# A nanobody against a LytTR-type domain from Aliidiomarina

The surface this nanobody covered, on an HTH LytTR-type domain-containing protein from Aliidiomarina, combined a hydrophobic helical patch with the exposed edge of a strand.

Target sequence: MFDIHQELFAAKSAPGIVEVIRLSNVSHIKASGNYVDFELLNGHVFHRMTLTRLKEQLPAHFIQVHRSFIINLAHLQRLQSELGRYTECVLTGGKTVPIGKQYRKMLLDLLRIDQSDHVD

Starting nanobody: EVQLVESGGGLVQPGGSLRLSCAASGVTSSRGLMGWFRQAPGKGREFVATHVNKNGGGRTNYADSVKGRFTISRDNAGNSVYLQMNSLRAEDTAVYYCLFVPMPPDSGRPLYAYWGQGTQVTVSS

Backbone model:
């Protein structure tokens, strides 16, 4: 246990290199080959891990919305709709992240929001 | 227009308690997610707790740092959310922000995340 479990994350950004990041500054995370890419307010940091394994290590407010993307709920501004379907998350700074078709129902269930084109 | 009004912040000694309230107005539905985040000086916004109402009962989530000490609840109408904070510590000092992600009128509309202006909680001897 430690006082930093919800705030700091040690990222293995290259062989033999560890960078410490503050999770509250992360808007979203993208899968990139054998690495995930943490998008920060002032840059980005790579971490050698699959997105699936990473999700298990993150606080609950980090939500996978696409096979390649996890968002931080603290940075969510809106879900953008196209043709009656939610297709993108809009985050702090106007950054956008796609919502995967297979993730749409799960995301809306997590938020307990009905979707008119789908039966719960 | 959606408005969130937070209240209940203040100065309290370590070990003390506070109850935060957040009321949403201007919404067409009480459904959706409500919750609390906090921001200490020099840090980003930190997750505290969320509550999702209706459609199979309420569901809560807490940050590990507050489990067992903080309790989130929501009124029967679903337009207000509360945070009971017990056994407060100096590290709980922060501006506490209310979050509301309401159900839109239909899926042709964007789903917005609304944030309140915050209420200060200070835990100091």
């Amino acid at each position: 246990m430690f006082d930093i479990h919800q705030e700091l994350f040690a990222a293995k950004s290259a062989p033999g290199i560890v960078e410490v990041i503050r999770l509250s500054n992360v808007s979203h995370i993208k899968a990139s080959g054998n690495y995930v890419d943490f998008e920060l307010l002032n840059g980005h940091v790579f971490h050698r891990m699959t997105l699936t394994r990473l999700k298990e290590q993150l606080p609950a407010h980090f939500i996978q919305v696409h096979r390649s993307f996890i968002i931080n709920l603290a940075h969510l501004q809106r879900l953008q709709s196209e043709l009656g379907r939610y297709t993108e998350c809009v985050l702090t700074g106007g950054k956008t992240v796609p919502i995967g078709k297979q993730y749409r129902k799960m995301l809306l269930d997590l938020l307990r929001i009905d979707q008119s084109d789908h039966v719960d | 227009e959606v408005q969130l009004v937070e209240s209940g912040g203040g100065l309290v000694q370590p070990g003390g308690s506070l109850r935060l309230s957040c009321a949403a107005s201007g919404v067409t539905s009480s459904r959706g997610l409500m919750g609390w985040f906090r921001q200490a000086p020099g840090k980003g916004r930190e997750f505290v707790a969320t509550h999702v109402n209706k459609n199979g009962g309420g569901r809560t989530n807490y940050a590990d740092s507050v489990k067992g000490r903080f309790t989130i609840s929501r009124d029967n109408a679903g337009n207000s959310v509360y945070l009971q904070m017990n056994s407060l510590r100096a590290e709980d000092t922060a501006v506490y922000y209310c979050l509301f992600v309401p159900m839109p009128p239909d899926s042709g509309r964007p789903l917005y995340a609304y944030w309140g202006q915050g209420t200060q909680v200070t835990v100091s001897s």

Every structure and binding effect described here was predicted by a model, and none is an experimental finding. Numbering is sequential along each chain, without an antibody numbering scheme.

At the start, the binder's CDR3 ran along the target's strand, making backbone hydrogen bonds to Q77 and L79 and reaching S81, G84 and Y86. The binder's L33 and L99 rested on the target's helical L111 and L73, respectively, while framework residues F37, F47 and W115 together covered the target's H61, L73 and A74. Both chains began with an L111, so keep the two apart. All mutations below are in the binder.

## 1. V52T + A113S

V52T + A113S was likely detrimental to binding relative to the starting design. V52 in CDR2 had only grazed the target's L110 and R112, while A113 in CDR3 had packed against the target's L76 and Q77. Both mutations added a hydroxyl, but without a reliable model of the complex, the loss had no structural explanation.

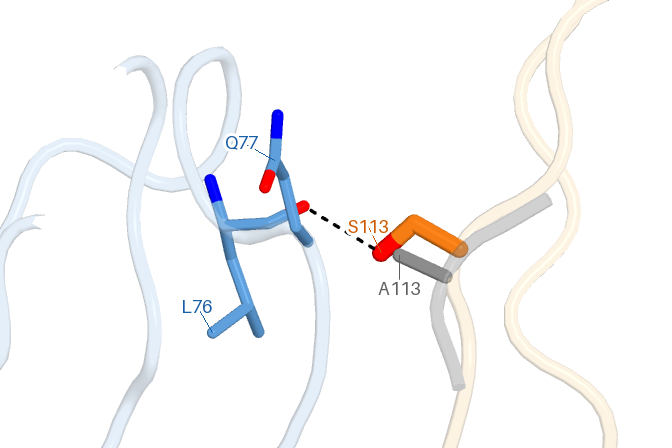
A113S beside the target's L76 and Q77, with the old side chain gray, the new one orange and target residues blue. The close-ups each come from a single predicted structure, whose polar contacts are dashed; the discussion ignores those that don't recur across predictions.

## 2. N55G + S107D

The prediction for N55G + S107D was affinity-reducing. N55 in CDR2 had been peripheral, whereas S107 in CDR3 had hydrogen-bonded to the backbone of the target's G84 and leaned on Y86. The candidate could not be placed confidently. Aspartate cannot donate a hydrogen bond as serine does, which may have mattered.

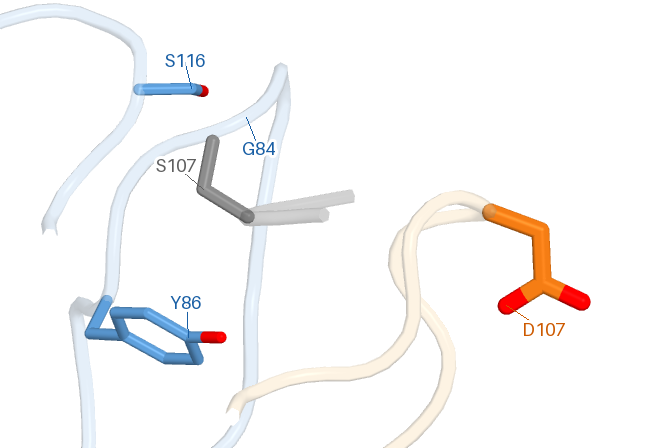
S107D near the target's G84, Y86 and S116, with the variant laid onto the earlier design's pose.

## 3. S107D + Y112H

Predicted affinity for the S107D + Y112H variant went down. Y112 in CDR3 had lain against the target's R78, and histidine offers a smaller ring. Again no dependable pose emerged. Two losses with S107D cast suspicion on that charge, although neither tested it alone.

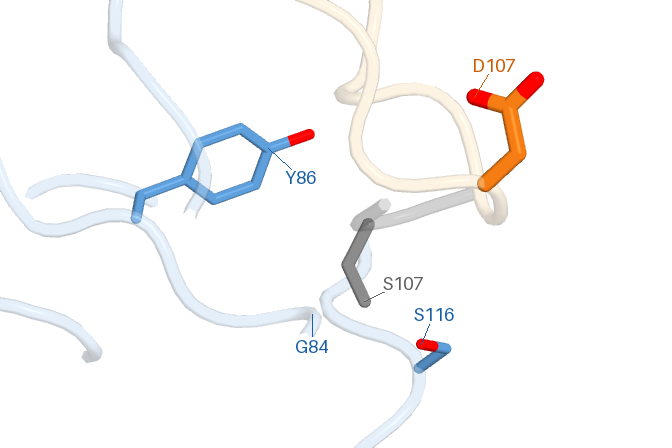
S107D overlaid on the earlier design's pose, with the target's G84, Y86 and S116.

## 4. L111A + Y112R

Binding was modelled for L111A + Y112R, which hurt it badly. The binder's L111 had packed on the target's L79 and Y86, and alanine would leave much of that surface uncovered. Arginine at 112 would meet a like charge in the target's R78. Both explanations remain inferences, since the pose was uncertain.

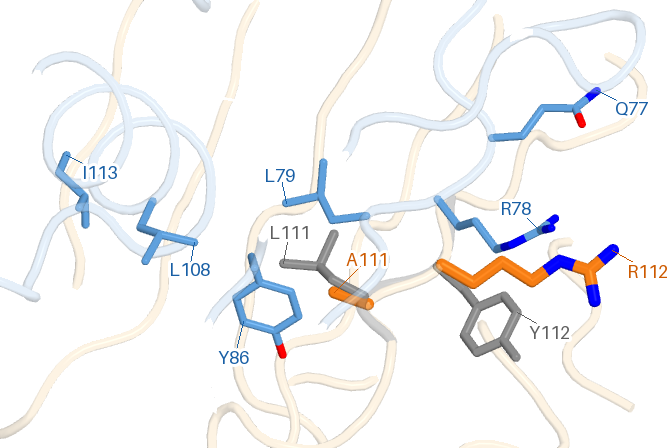
L111A + Y112R with the target's Q77, R78, L79, Y86, L108 and I113.

## 5. G32S + L111V

Predicted binding after G32S + L111V was about unchanged, and the starting design stayed in place. Valine kept the backbone hydrogen bond to the target's L79 and the packing on L79 and Y86, suggesting that a shorter branched side chain sufficed. In CDR1, serine at 32 only brushed the target, as glycine had.

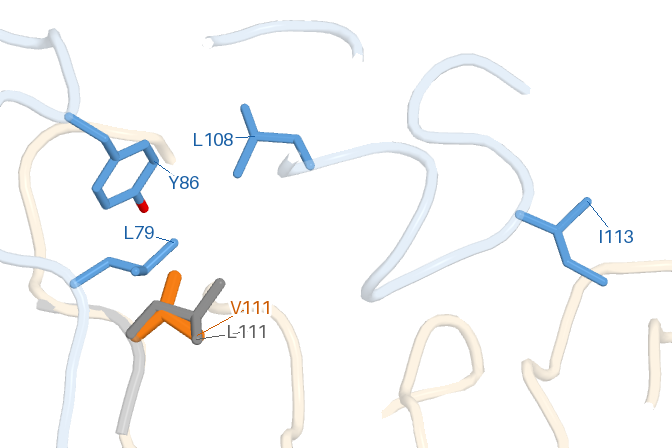
L111V among the target's L79, Y86, L108 and I113.

## 6. V52T + V101L

V52T + V101L was likely beneficial for binding relative to the starting design, and became the best design so far. V101 in CDR3 had scarcely reached the target's L111; the longer leucine packed on both L76 and L111, while the binder's A113 lost contact with L76. T52 settled against the target's R112. Fuller hydrophobic coverage is a plausible reason for the gain, though the mutations were not separated.

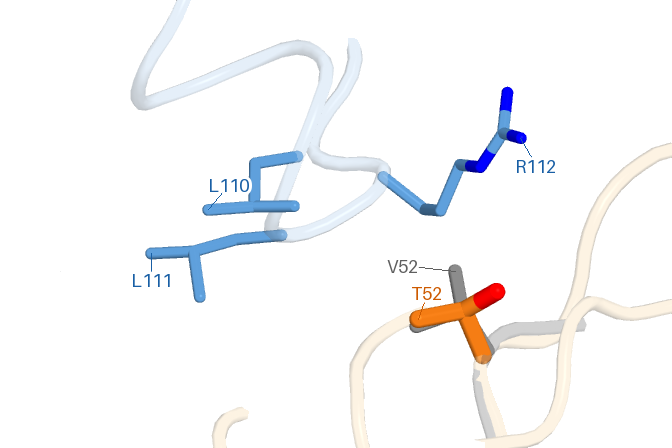
V52T beside the target's L110, L111 and R112.

## 7. G108Q + A113S

G108Q + A113S came out as affinity-enhancing in the prediction, and both mutations were carried forward. S113 kept alanine's contacts with the target's Q77 and added a hydrogen bond to the backbone of L76. Q108 in CDR3 only skimmed the target's S81, L83 and G84, and the binder's F47 gained contact with the target's A60.

This design contained both mutations from candidate 1, a reminder that a losing pair may fare differently in another background.

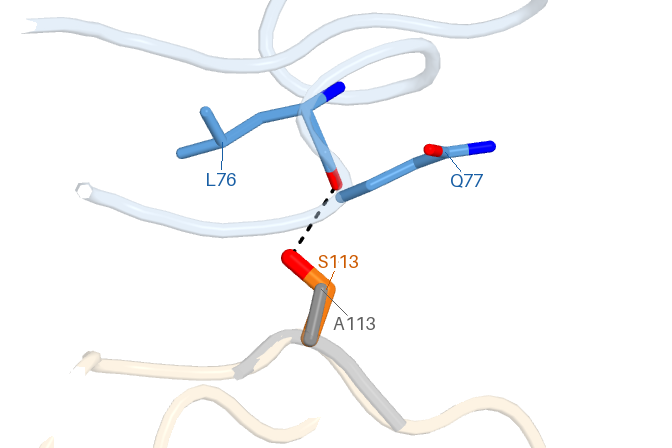
A113S next to the target's L76 and Q77.

## 8. L101I + S113G

Predicted affinity for L101I + S113G fell sharply. In the current model, L101 had rested on the target's L73 and L111, and isoleucine branches closer to the backbone. Glycine removed the hydroxyl that had bonded to the target's L76 and probably loosened the strand. With no trustworthy pose, the damage could not be assigned.

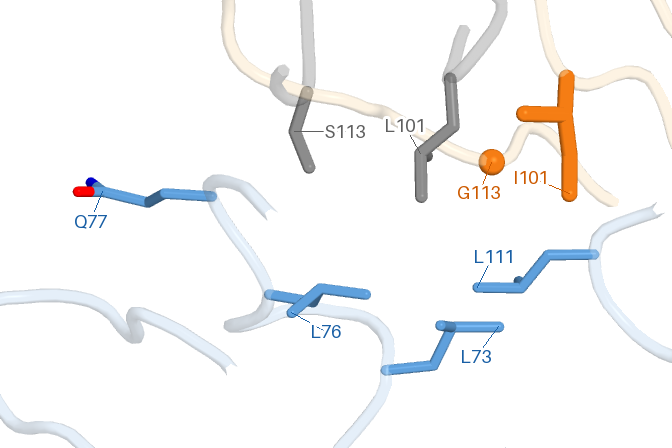
L101I + S113G with the target's L73, L76, Q77 and L111.

## 9. L33I + Y112E

When binding was computed for L33I + Y112E, the pair hurt it severely. The binder shifted, and position 33 in CDR1 left the target's L73 to contact L111, R112 and I113. E112 still lay against the target's R78, but no salt bridge appeared. An opposite charge may have been a poor exchange for an aromatic face.

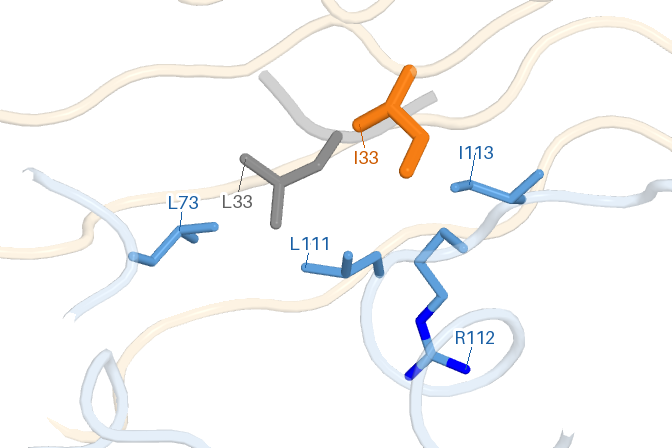
L33I with the target's L73, L111, R112 and I113.

## 10. T52Y + N53Y + S107F

Modelled binding after T52Y + N53Y + S107F was greatly reduced. The CDR2 tyrosines turned glancing contacts into packing on the target's L110 and I113. F107 gave up the hydrogen bond to the target's G84 but packed on G84, Y86 and L108, while the binder's S113 lost its packing on the target's Q77. These mostly richer contacts do not explain the loss, though three new rings may have been hard to accommodate.

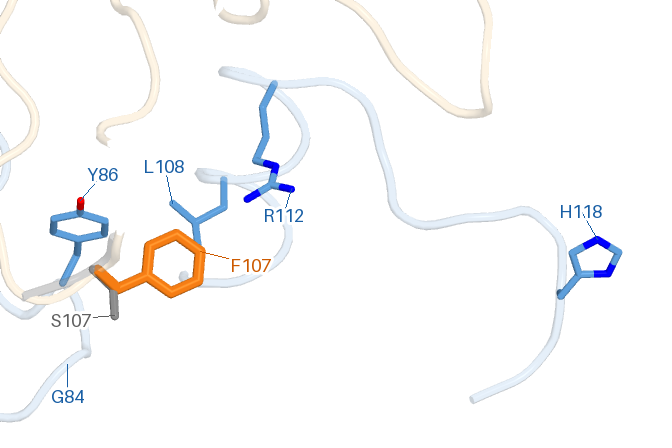
S107F with the target's G84, Y86, L108, R112 and H118.

## 11. L99V + L111Y

Relative to the best design so far, L99V + L111Y was likely very detrimental to binding. L99 in CDR3 had touched the target's L73, and the binder's L111 had sat among the target's L79, Y86 and I113. No convincing arrangement was found. Valine may have been too short at the first site, or tyrosine too bulky at the second.

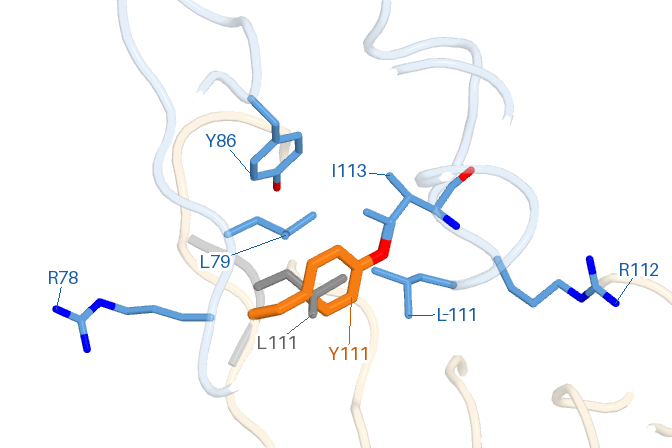
L111Y with the target's R78, L79, Y86, L111, R112 and I113.

## 12. G32Y + Q108V

The computed verdict on G32Y + Q108V was strongly affinity-reducing. G32 had only brushed the target's L111, and Q108 had hovered by the target's S81, L83 and G84. Such light contacts explain little, and the new pose was unreliable. Both larger or branched replacements could have restricted the shapes of their loops, whether through tyrosine's bulk or valine's branching.

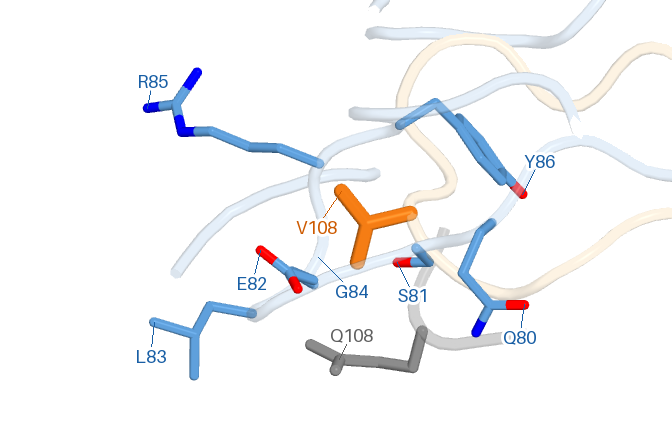
Q108V on the earlier design's pose, beside the target's stretch from Q80 to Y86.

## 13. R31Q + S107L + L111V

Predicted affinity for R31Q + S107L + L111V went up, making this the best design so far. Q31 in CDR1 packed on the target's R112, which arginine had hardly touched, perhaps because like charges repel. L107 traded serine's hydrogen bond to the target's G84 for packing on G84, Y86 and L108. V111 retained its hold on the target's L79 and Y86 and exchanged I113 for the target's L111.

Elsewhere, the binder's G32 formed a backbone hydrogen bond with the target's L111, and M103 packed on the target's L108 and L111, although the binder's L33 lost that last contact. The gain belonged to all three mutations together.

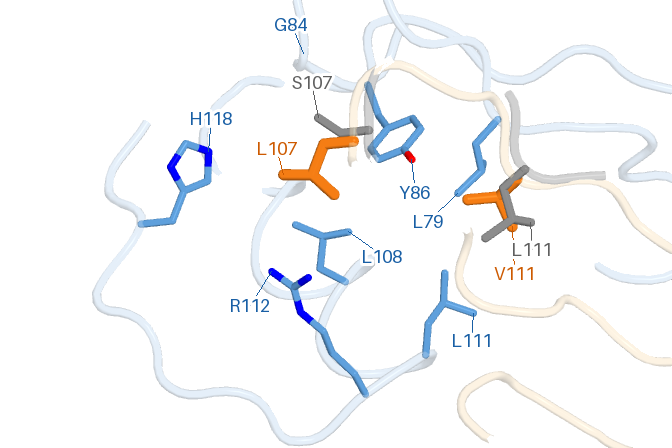
S107L + L111V with the target's L79, G84, Y86, L108, L111, R112 and H118.

## 14. L33I + L99G + D106G

Binding was modelled for L33I + L99G + D106G, and it suffered heavily. Both leucines had packed on the target's L73, while D106 in CDR3 had barely met the target's Y86. The complex could not be modelled with confidence, but disturbing both contacts with L73 while adding two flexible glycines is a plausible cause.

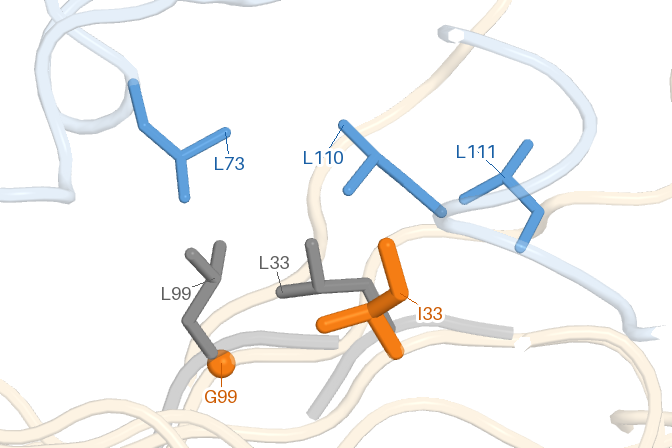
L33I + L99G laid onto the earlier design's pose, near the target's L73, L110 and L111.

## 15. D106F + Y112K

Expected binding after D106F + Y112K was much weaker. Phenylalanine replaced an acid that had made little contact, and lysine put a positive charge where tyrosine had covered the target's R78. The placement was too uncertain to read, but this was another loss accompanying the removal of that tyrosine.

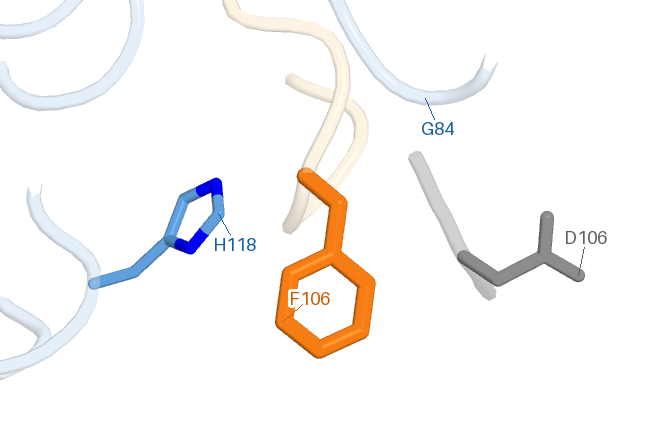
D106F superimposed on the earlier design's pose, with the target's G84 and H118.

## 16. Q31N + G32S + K54Y

Q31N + G32S + K54Y was likely highly detrimental to binding compared with the best design so far. N31 no longer packed on the target's R112, and S32 lacked glycine's backbone bond to the target's L111. Y54 in CDR2 reached the target's D114, and other contacts appeared, but the binder's L101, M103 and V111 each lost a leucine partner. G32S had been part of a neutral pair before that backbone bond existed, so any cost may have depended on context.

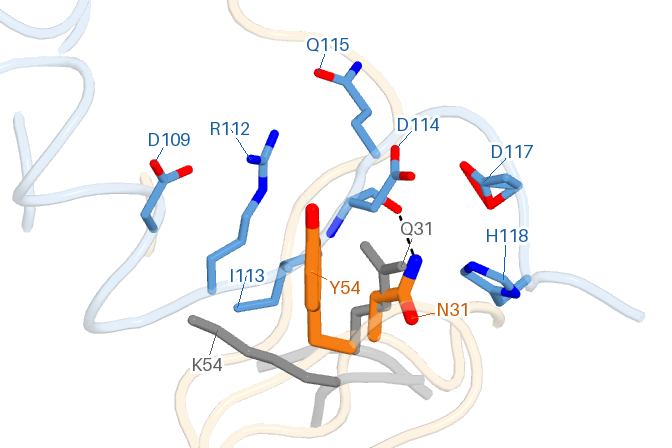
K54Y + Q31N with the target's D109, R112, I113, D114, Q115, D117 and H118.

## 17. L101Y + L107M

The model marked L101Y + L107M as strongly affinity-reducing. Y101 hydrogen-bonded to the backbone of the target's L73 and L76, and M107 exchanged the target's L108 for Q115. The binder moved, pulling its L33 and L99 off the target's L73. The new hydrogen bonds apparently did not repay the lost hydrophobic packing.

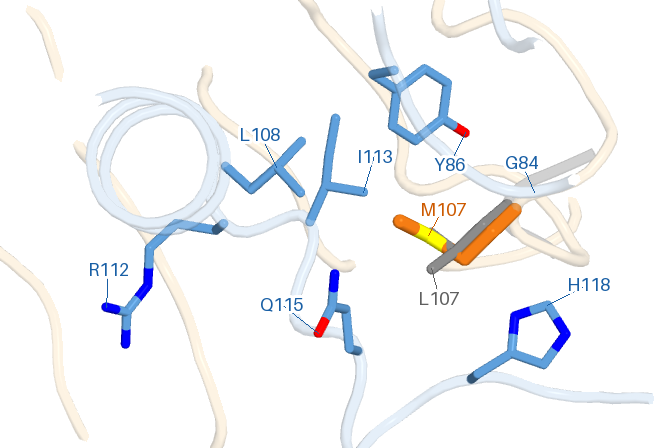
L107M with the target's G84, Y86, L108, R112, I113, Q115 and H118.

## 18. L33F + S113A

Predicted affinity for L33F + S113A went down. F33 reached both the target's L73 and L111, but the pose shifted, the binder's L99 and L101 left L73, and G32 lost its backbone bond. Alanine also gave up serine's hydrogen bond to the target's L76. Either the larger ring or the missing hydroxyl could have been responsible.

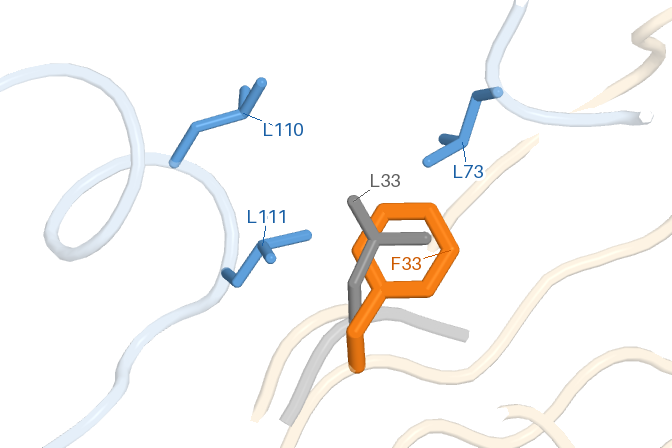
L33F beside the target's L73, L110 and L111.

## What this target wants from a binder

The best design overall was candidate 13, carrying R31Q + V52T + V101L + S107L + G108Q + L111V + A113S. Its predicted binding was far better than that of the start, and its interface was modelled with confidence.

Final nanobody: EVQLVESGGGLVQPGGSLRLSCAASGVTSSQGLMGWFRQAPGKGREFVATHTNKNGGGRTNYADSVKGRFTISRDNAGNSVYLQMNSLRAEDTAVYYCLFLPMPPDLQRPVYSYWGQGTQVTVSS

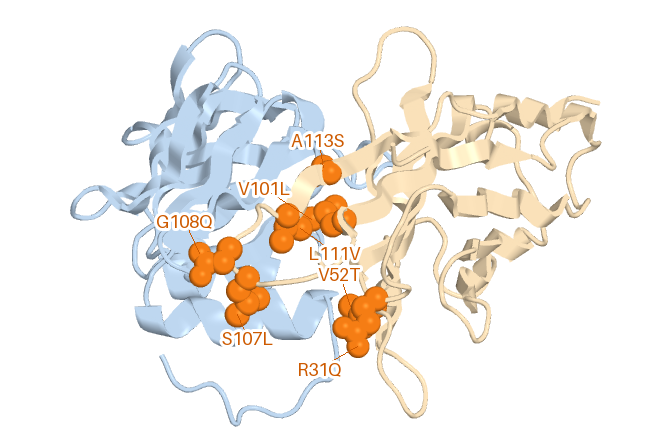
The final complex, with the target pale blue, the binder pale orange and side chains that differ from the start as orange spheres.

The predictions favored a CDR3 paired with the target's strand through backbone bonds at Q77 and L79. Along it, the binder did best with valine or leucine at 111 against the target's L79 and Y86, tyrosine at 112 over R78, and serine at 113 bonding to the backbone of L76.

They also favored aliphatic cover for the target's leucines: binder leucines at 33, 99 and 101 around L73, M103 on L108 and L111, and L107 on G84, Y86 and L108. The framework aromatics F37, F47 and W115 together covered the target's A60, H61 and A74. At the rim, the preferred binder residues were small or neutral: Q31 on the target's R112, G32 bonded to its L111, T52 on L110, and Q108, which bonded to the backbone of G84 in the final model.

The predictions disfavored candidates that replaced the binder's Y112, placed aspartate at 107, shrank 99, cut 111 down to alanine, or added aromatic rings at positions such as 33, 101 and 111. Every mutation was tested in company, so these are patterns across combinations. Extra contacts often accompanied weaker predicted binding when existing ones, especially around the target's L73, were lost.